Side-chain replacements in a nanobody directed at S-adenosylmethionine decarboxylase

Target, bacterial S-adenosylmethionine decarboxylase proenzyme: MSTEITALGRHCLVELYECPRERLDDAELVLAGVREAARRARATLLEERVHRFEPHGVTAIALLAESHISVHTWPEHGYAAVDVFTCGTQTDPVAAGMHLVAVLCARRHELRLVERGTDPHAKRAAS

Starting nanobody, numbered sequentially along the chain: QVQLVESGGGLVQAGGSLRLSCAASGRSLSTYAVGWFRQAPGKERESVAAIVWSSDYTHYADSVKGRFTISRDNSKNTVYLQMNSLKPEDTAVYYCAAGQIYSFDREELYDYWGQGTQVTVSS

All structures and binding outcomes described here are computational predictions, and none has been measured.

1. Y102→R/R106→N changes CDR3 of the starting design, which is the first template. Y102 packs against target L111 and shares a backbone-to-backbone hydrogen bond with it, while R106 forms a salt bridge with target E110 near the like-charged target R108. The pair is predicted to impair binding severely and is dropped. R102 loses its hold on L111 and lies near target R112, N106 has no steady partner, and binder I101 shifts from target E110 toward L111 and L113. Lost packing and charge repulsion at 102 are plausible causes, although the replacements are not separated.

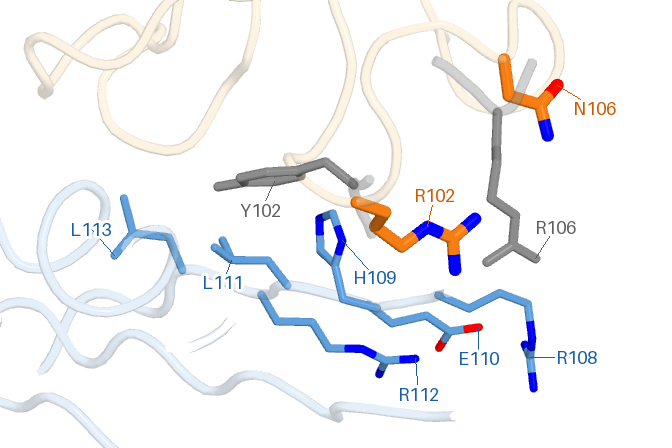
Y102→R/R106→N near target R108, E110, L111 and R112, with old side chains in gray, new ones in orange and target residues in blue. The close-ups each come from a single predicted structure, whose polar contacts are dashed; only those that persist from model to model count as bonds in the text.

2. S54→L/D56→N alters CDR2. S54 makes a backbone hydrogen bond with target R10; D56 forms a salt bridge with target R42 and a backbone hydrogen bond with target D92, despite their shared charge. Predicted affinity is much lower, and the template stays. L54 rests against target R10 and L113, but N56 makes no lasting contact. The added packing apparently cannot make up for the lost polar bonds.

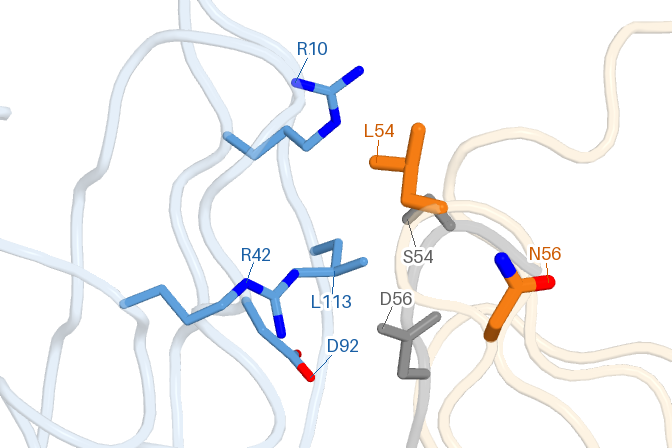
S54→L/D56→N with target R10, R42, D92 and L113.

3. S55→A/R106→H replaces a CDR2 serine that hydrogen-bonds to target D92 and packs on target V94, along with the arginine paired with target E110. The modelled interaction gets far weaker, so neither is kept. A55 still meets V94 but has no hydroxyl for D92, and H106 only grazes target R107 and R108. Binder T31, D56 and F104 also lose contacts, suggesting that the interface loosens across the loops.

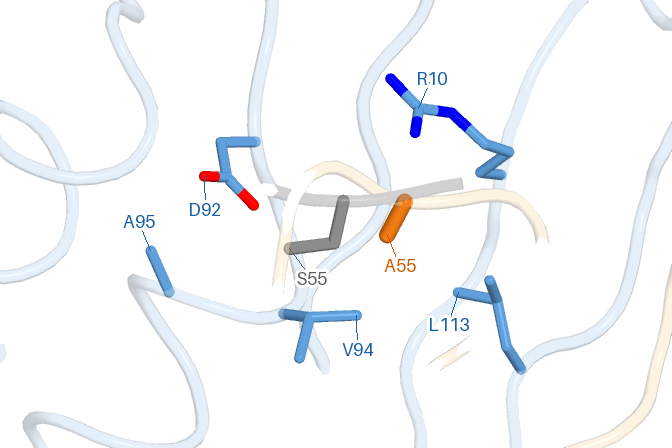
S55→A with target D92, V94 and A95.

4. V52→L lengthens a CDR2 side chain that packs on V94, in a target helix. This variant is predicted to bind worse and is set aside. L52 still touches V94, but binder S55 loses its own contact there and binder D56 its hydrogen bond with target D92. The shape of leucine may nudge the neighbouring loop out of place.

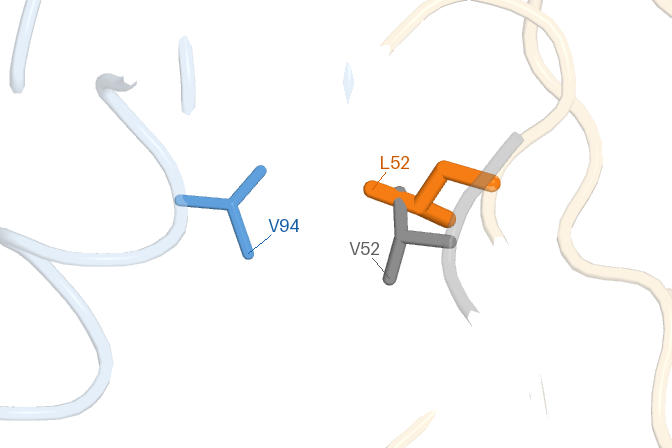
V52→L beside target V94.

5. Y57→F removes the hydroxyl from a CDR2 ring lying against target V94 and M98. Predicted affinity is essentially unchanged, and the template retains tyrosine. F57 keeps the same contacts, which suggests that the ring does the work on this nonpolar patch.

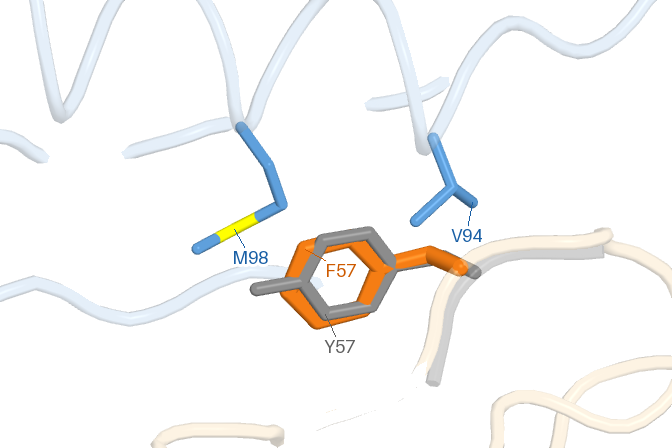
Y57→F against target V94 and M98.

6. Y57→K/R106→T replaces that same ring on target V94 and M98, together with the arginine that reaches target E110. The combination is predicted to impair binding greatly and is discarded. The model cannot place this variant reliably, so its contacts are unknown. A charged lysine is probably ill suited to the nonpolar patch, but its effect is not isolated.

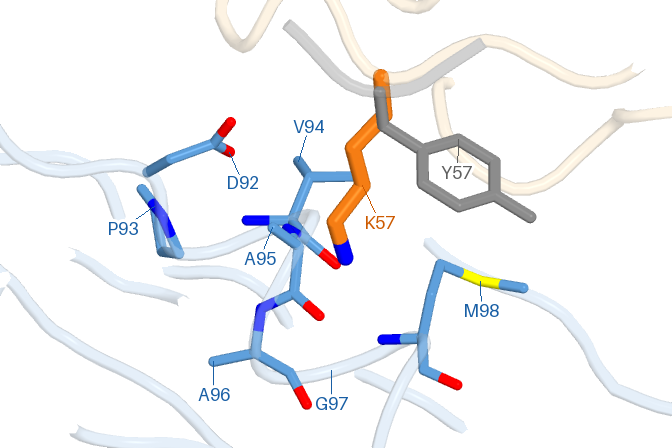
Y57→K, laid onto the template's pose, near target V94 and M98.

7. I101→E puts an acid in CDR3 where isoleucine packs against E110 and R112 of a target strand. Predicted affinity falls sharply, and I101 stays. Again no dependable binding arrangement emerges. Isoleucine can lie along the hydrocarbon portions of these charged side chains, whereas glutamate may sacrifice that packing and be repelled by E110.

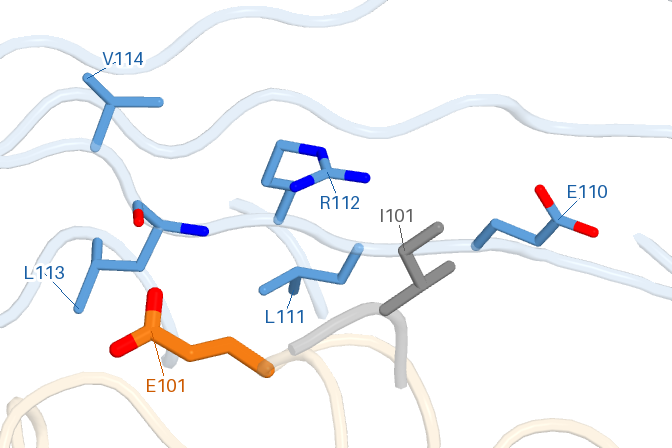
I101→E, laid onto the template's pose, near target E110, L111 and R112.

8. R106→E reverses the charge of the residue that pairs with target E110 and sits near target R108. The variant is predicted to bind about as well as the template, which is retained. E106 has no persistent target contact. The original salt bridge therefore seems to add little, perhaps because repulsion from R108 offsets it. This points toward the accompanying replacements as the main trouble in steps 1, 3 and 6.

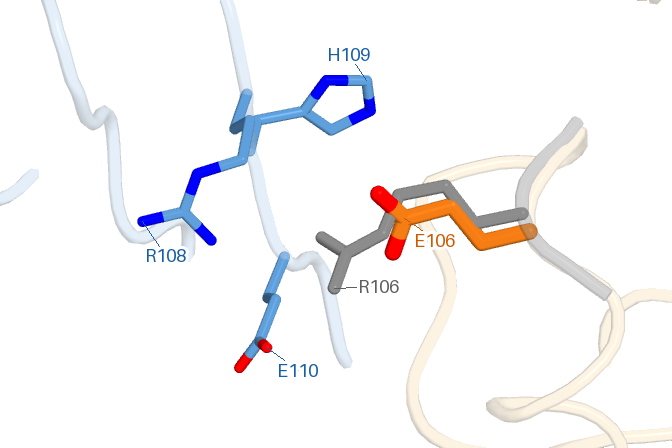
R106→E near target R108, H109 and E110.

9. S55→N enlarges the residue that hydrogen-bonds to target D92 and touches target V94. The modelled interaction gets weaker, and serine is kept. N55 preserves both contacts and also packs on D92, but binder S54 loses its bond to target R10, and binder D56 its salt bridge to target R42 and hydrogen bond with D92. The larger amide appears to hold its place at its neighbours' expense.

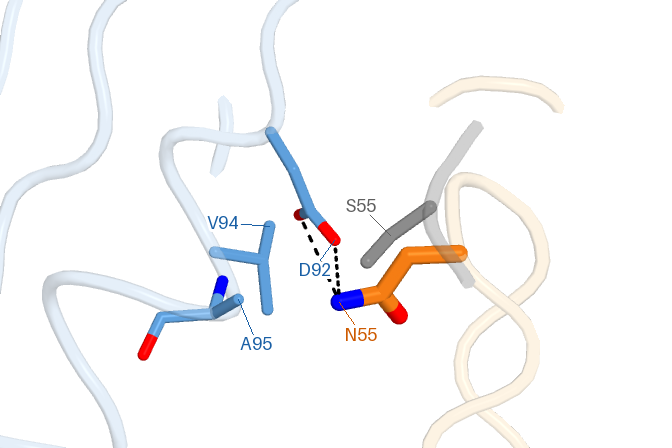
S55→N with target D92, V94 and A95.

10. A33→V/E108→D changes binder residues in CDR1 and CDR3, neither of which steadily touches the target. No appreciable change in binding is predicted, and the pair is not adopted. The new side chains also stay clear of the target, which probably explains the tolerance.

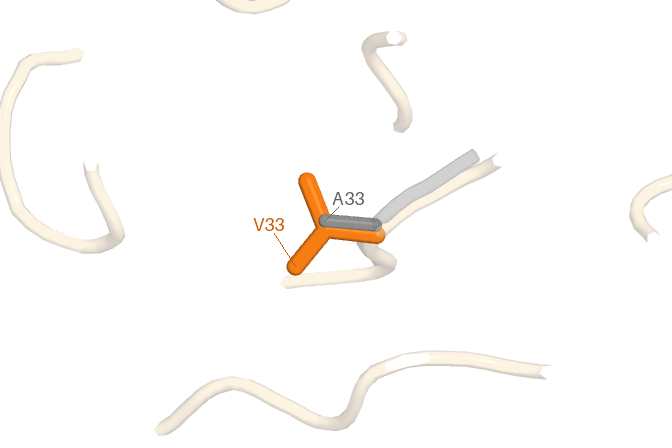
A33→V, with no target residue close enough to be drawn.

11. R106→K keeps a positive charge at the position bridging to target E110. Predicted affinity stays about level, as does the template's. K106 forms no stable contact. As in step 8, the salt bridge appears dispensable.

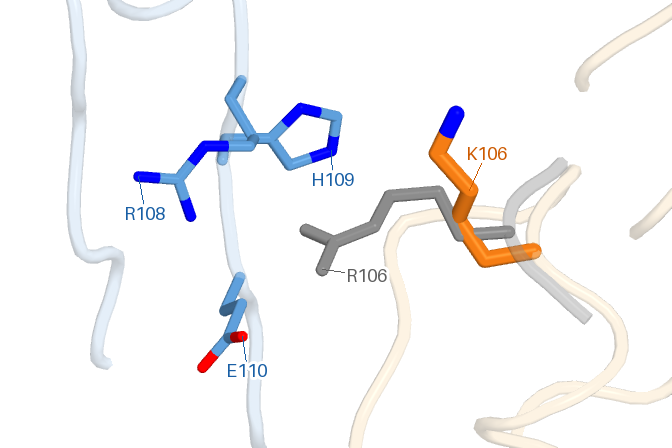
R106→K near target R108, H109 and E110.

12. I101→D introduces a shorter acid in place of the isoleucine resting on target E110 and R112. It is predicted to impair binding and is not carried forward. D101 does form a salt bridge with R112, but the isoleucine's packing is gone. Together with step 7, this suggests that nonpolar contact is worth more here than charge pairing.

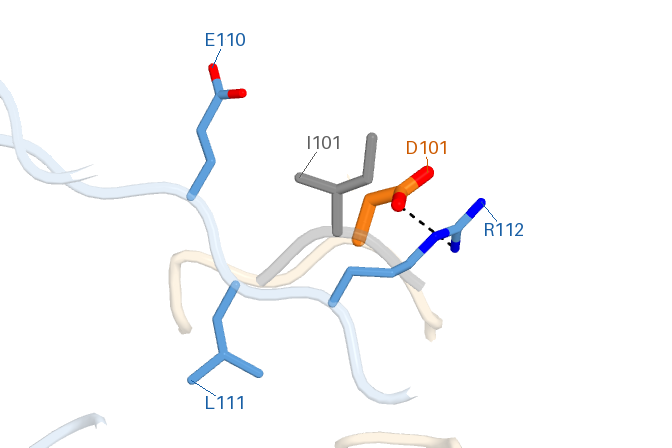
I101→D with target E110, L111 and R112.

13. S28→T/Q100→R replaces a CDR1 serine with no regular target contact and a CDR3 glutamine that only brushes target L111 and R112. The modelled interaction is about as strong as before, leaving the template unchanged. T28 finds no partner, and R100 lightly touches target L111, R112 and L113. Both positions seem too peripheral for these changes to matter.

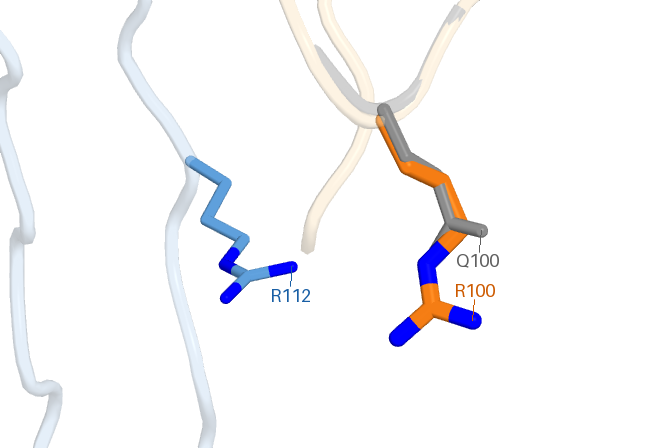
Q100→R near target R112.

14. S54→T/D105→G adds a methyl group to the residue with a backbone hydrogen bond to target R10, and removes a CDR3 side chain that has no steady target contact. The pair is predicted to improve binding, and this variant becomes the template. T54 packs on R10, G105 remains without a partner, and binder F104 leaves target M98. Threonine may fit snugly against R10, or glycine may let CDR3 settle differently; neither can be credited alone.

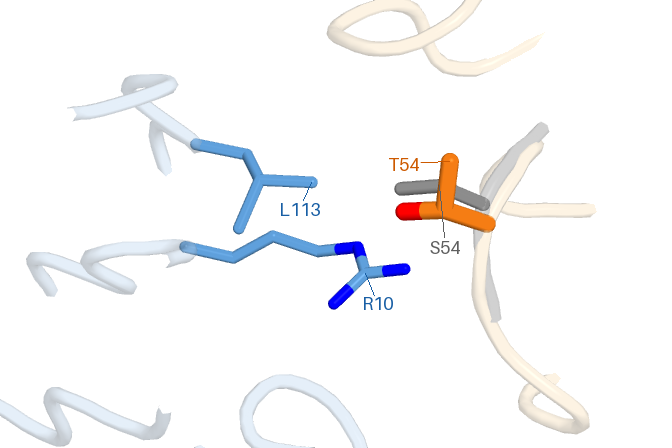
S54→T with target R10 and L113.

15. V52→F, made on the new template, places an aromatic ring where valine packs on target V94. Predicted affinity is higher, and F52 is carried forward. The ring keeps the V94 contact and reaches target L111, while binder S103 gains packing on target H109. Phenylalanine seems to span the gap between the target's helix and strand. Since leucine reaches only V94 and is predicted to bind worse, shape and reach probably matter more than added bulk.

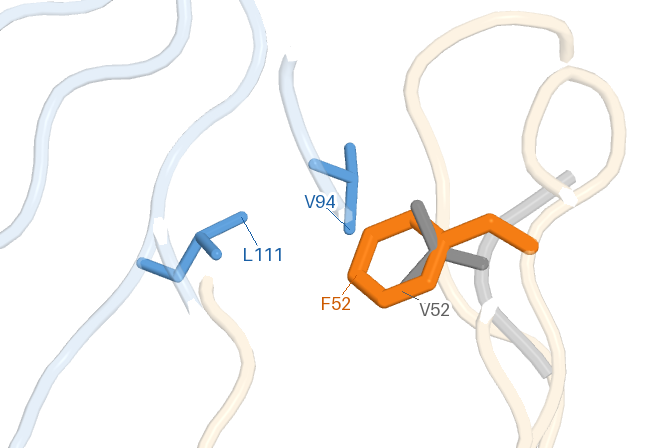
V52→F with target V94 and L111.

16. S55→G/Y102→W removes the side chain that contacts target D92 and V94, and enlarges a ring that now packs on target M98 as well as L111, to which it remains backbone-bonded. The variant is predicted to bind far worse, and the template stands. G55 makes no steady contact; W102 keeps its hold on L111 and hydrogen-bonds to target H109, but leaves M98. The nanobody shifts, and although binder R106 gains packing on target E110, binder S30 loses its hydrogen bond to target E115 and T31 its packing on target L113 and E115. Either the missing serine or the larger ring could cause this displacement of CDR1.

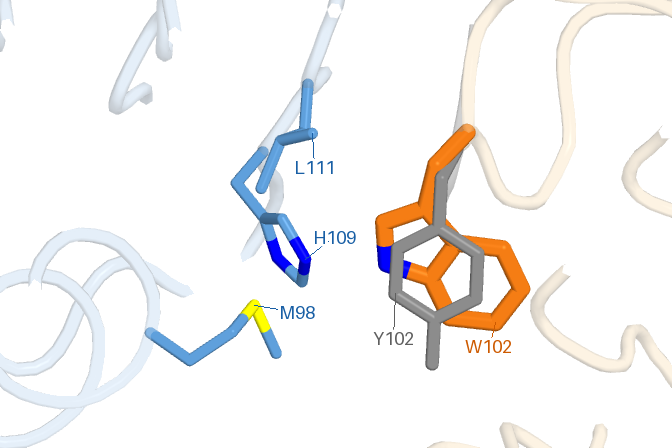
Y102→W with target M98, H109 and L111.

The best design overall is that of step 15, carrying V52→F/S54→T/D105→G. It is predicted to bind far better than the starting nanobody, and its interface is modelled with confidence.

Final nanobody: QVQLVESGGGLVQAGGSLRLSCAASGRSLSTYAVGWFRQAPGKERESVAAIFWTSDYTHYADSVKGRFTISRDNSKNTVYLQMNSLKPEDTAVYYCAAGQIYSFGREELYDYWGQGTQVTVSS

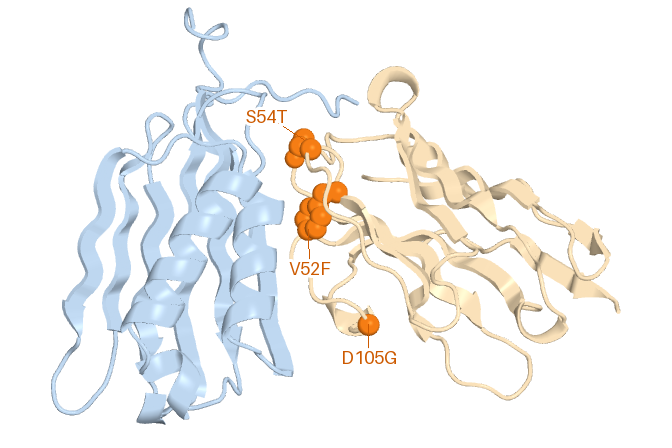
The whole final complex, with the target in pale blue, the binder in pale orange and side chains that differ from the start as orange spheres.

Against this target, the predictions favor aromatic coverage of the nonpolar surface formed by V94, M98 and L111: phenylalanine at binder position 52, tyrosine or phenylalanine at 57, and tyrosine at 102, whose backbone pairs with L111. They also favor nonpolar isoleucine at 101 against target E110 and R112. CDR2 appears to need compact polar residues, with T54 (tested only together with G105) at target R10, S55 at target D92 and acidic D56 at target R42. Binder S30 and T31 hold the edge at target L113 and E115, and binder S103 bonds to the backbone of target H109, though none of these is varied. Position 106 tolerates either charge.

The predictions disfavor acids at 101, leucine at 52 and asparagine at 55. Less certainly, because the evidence comes from paired replacements, they argue against positive charges at 57 or 102, tryptophan at 102, leucine at 54, and loss of the hydroxyl at 55 or the charge at 56.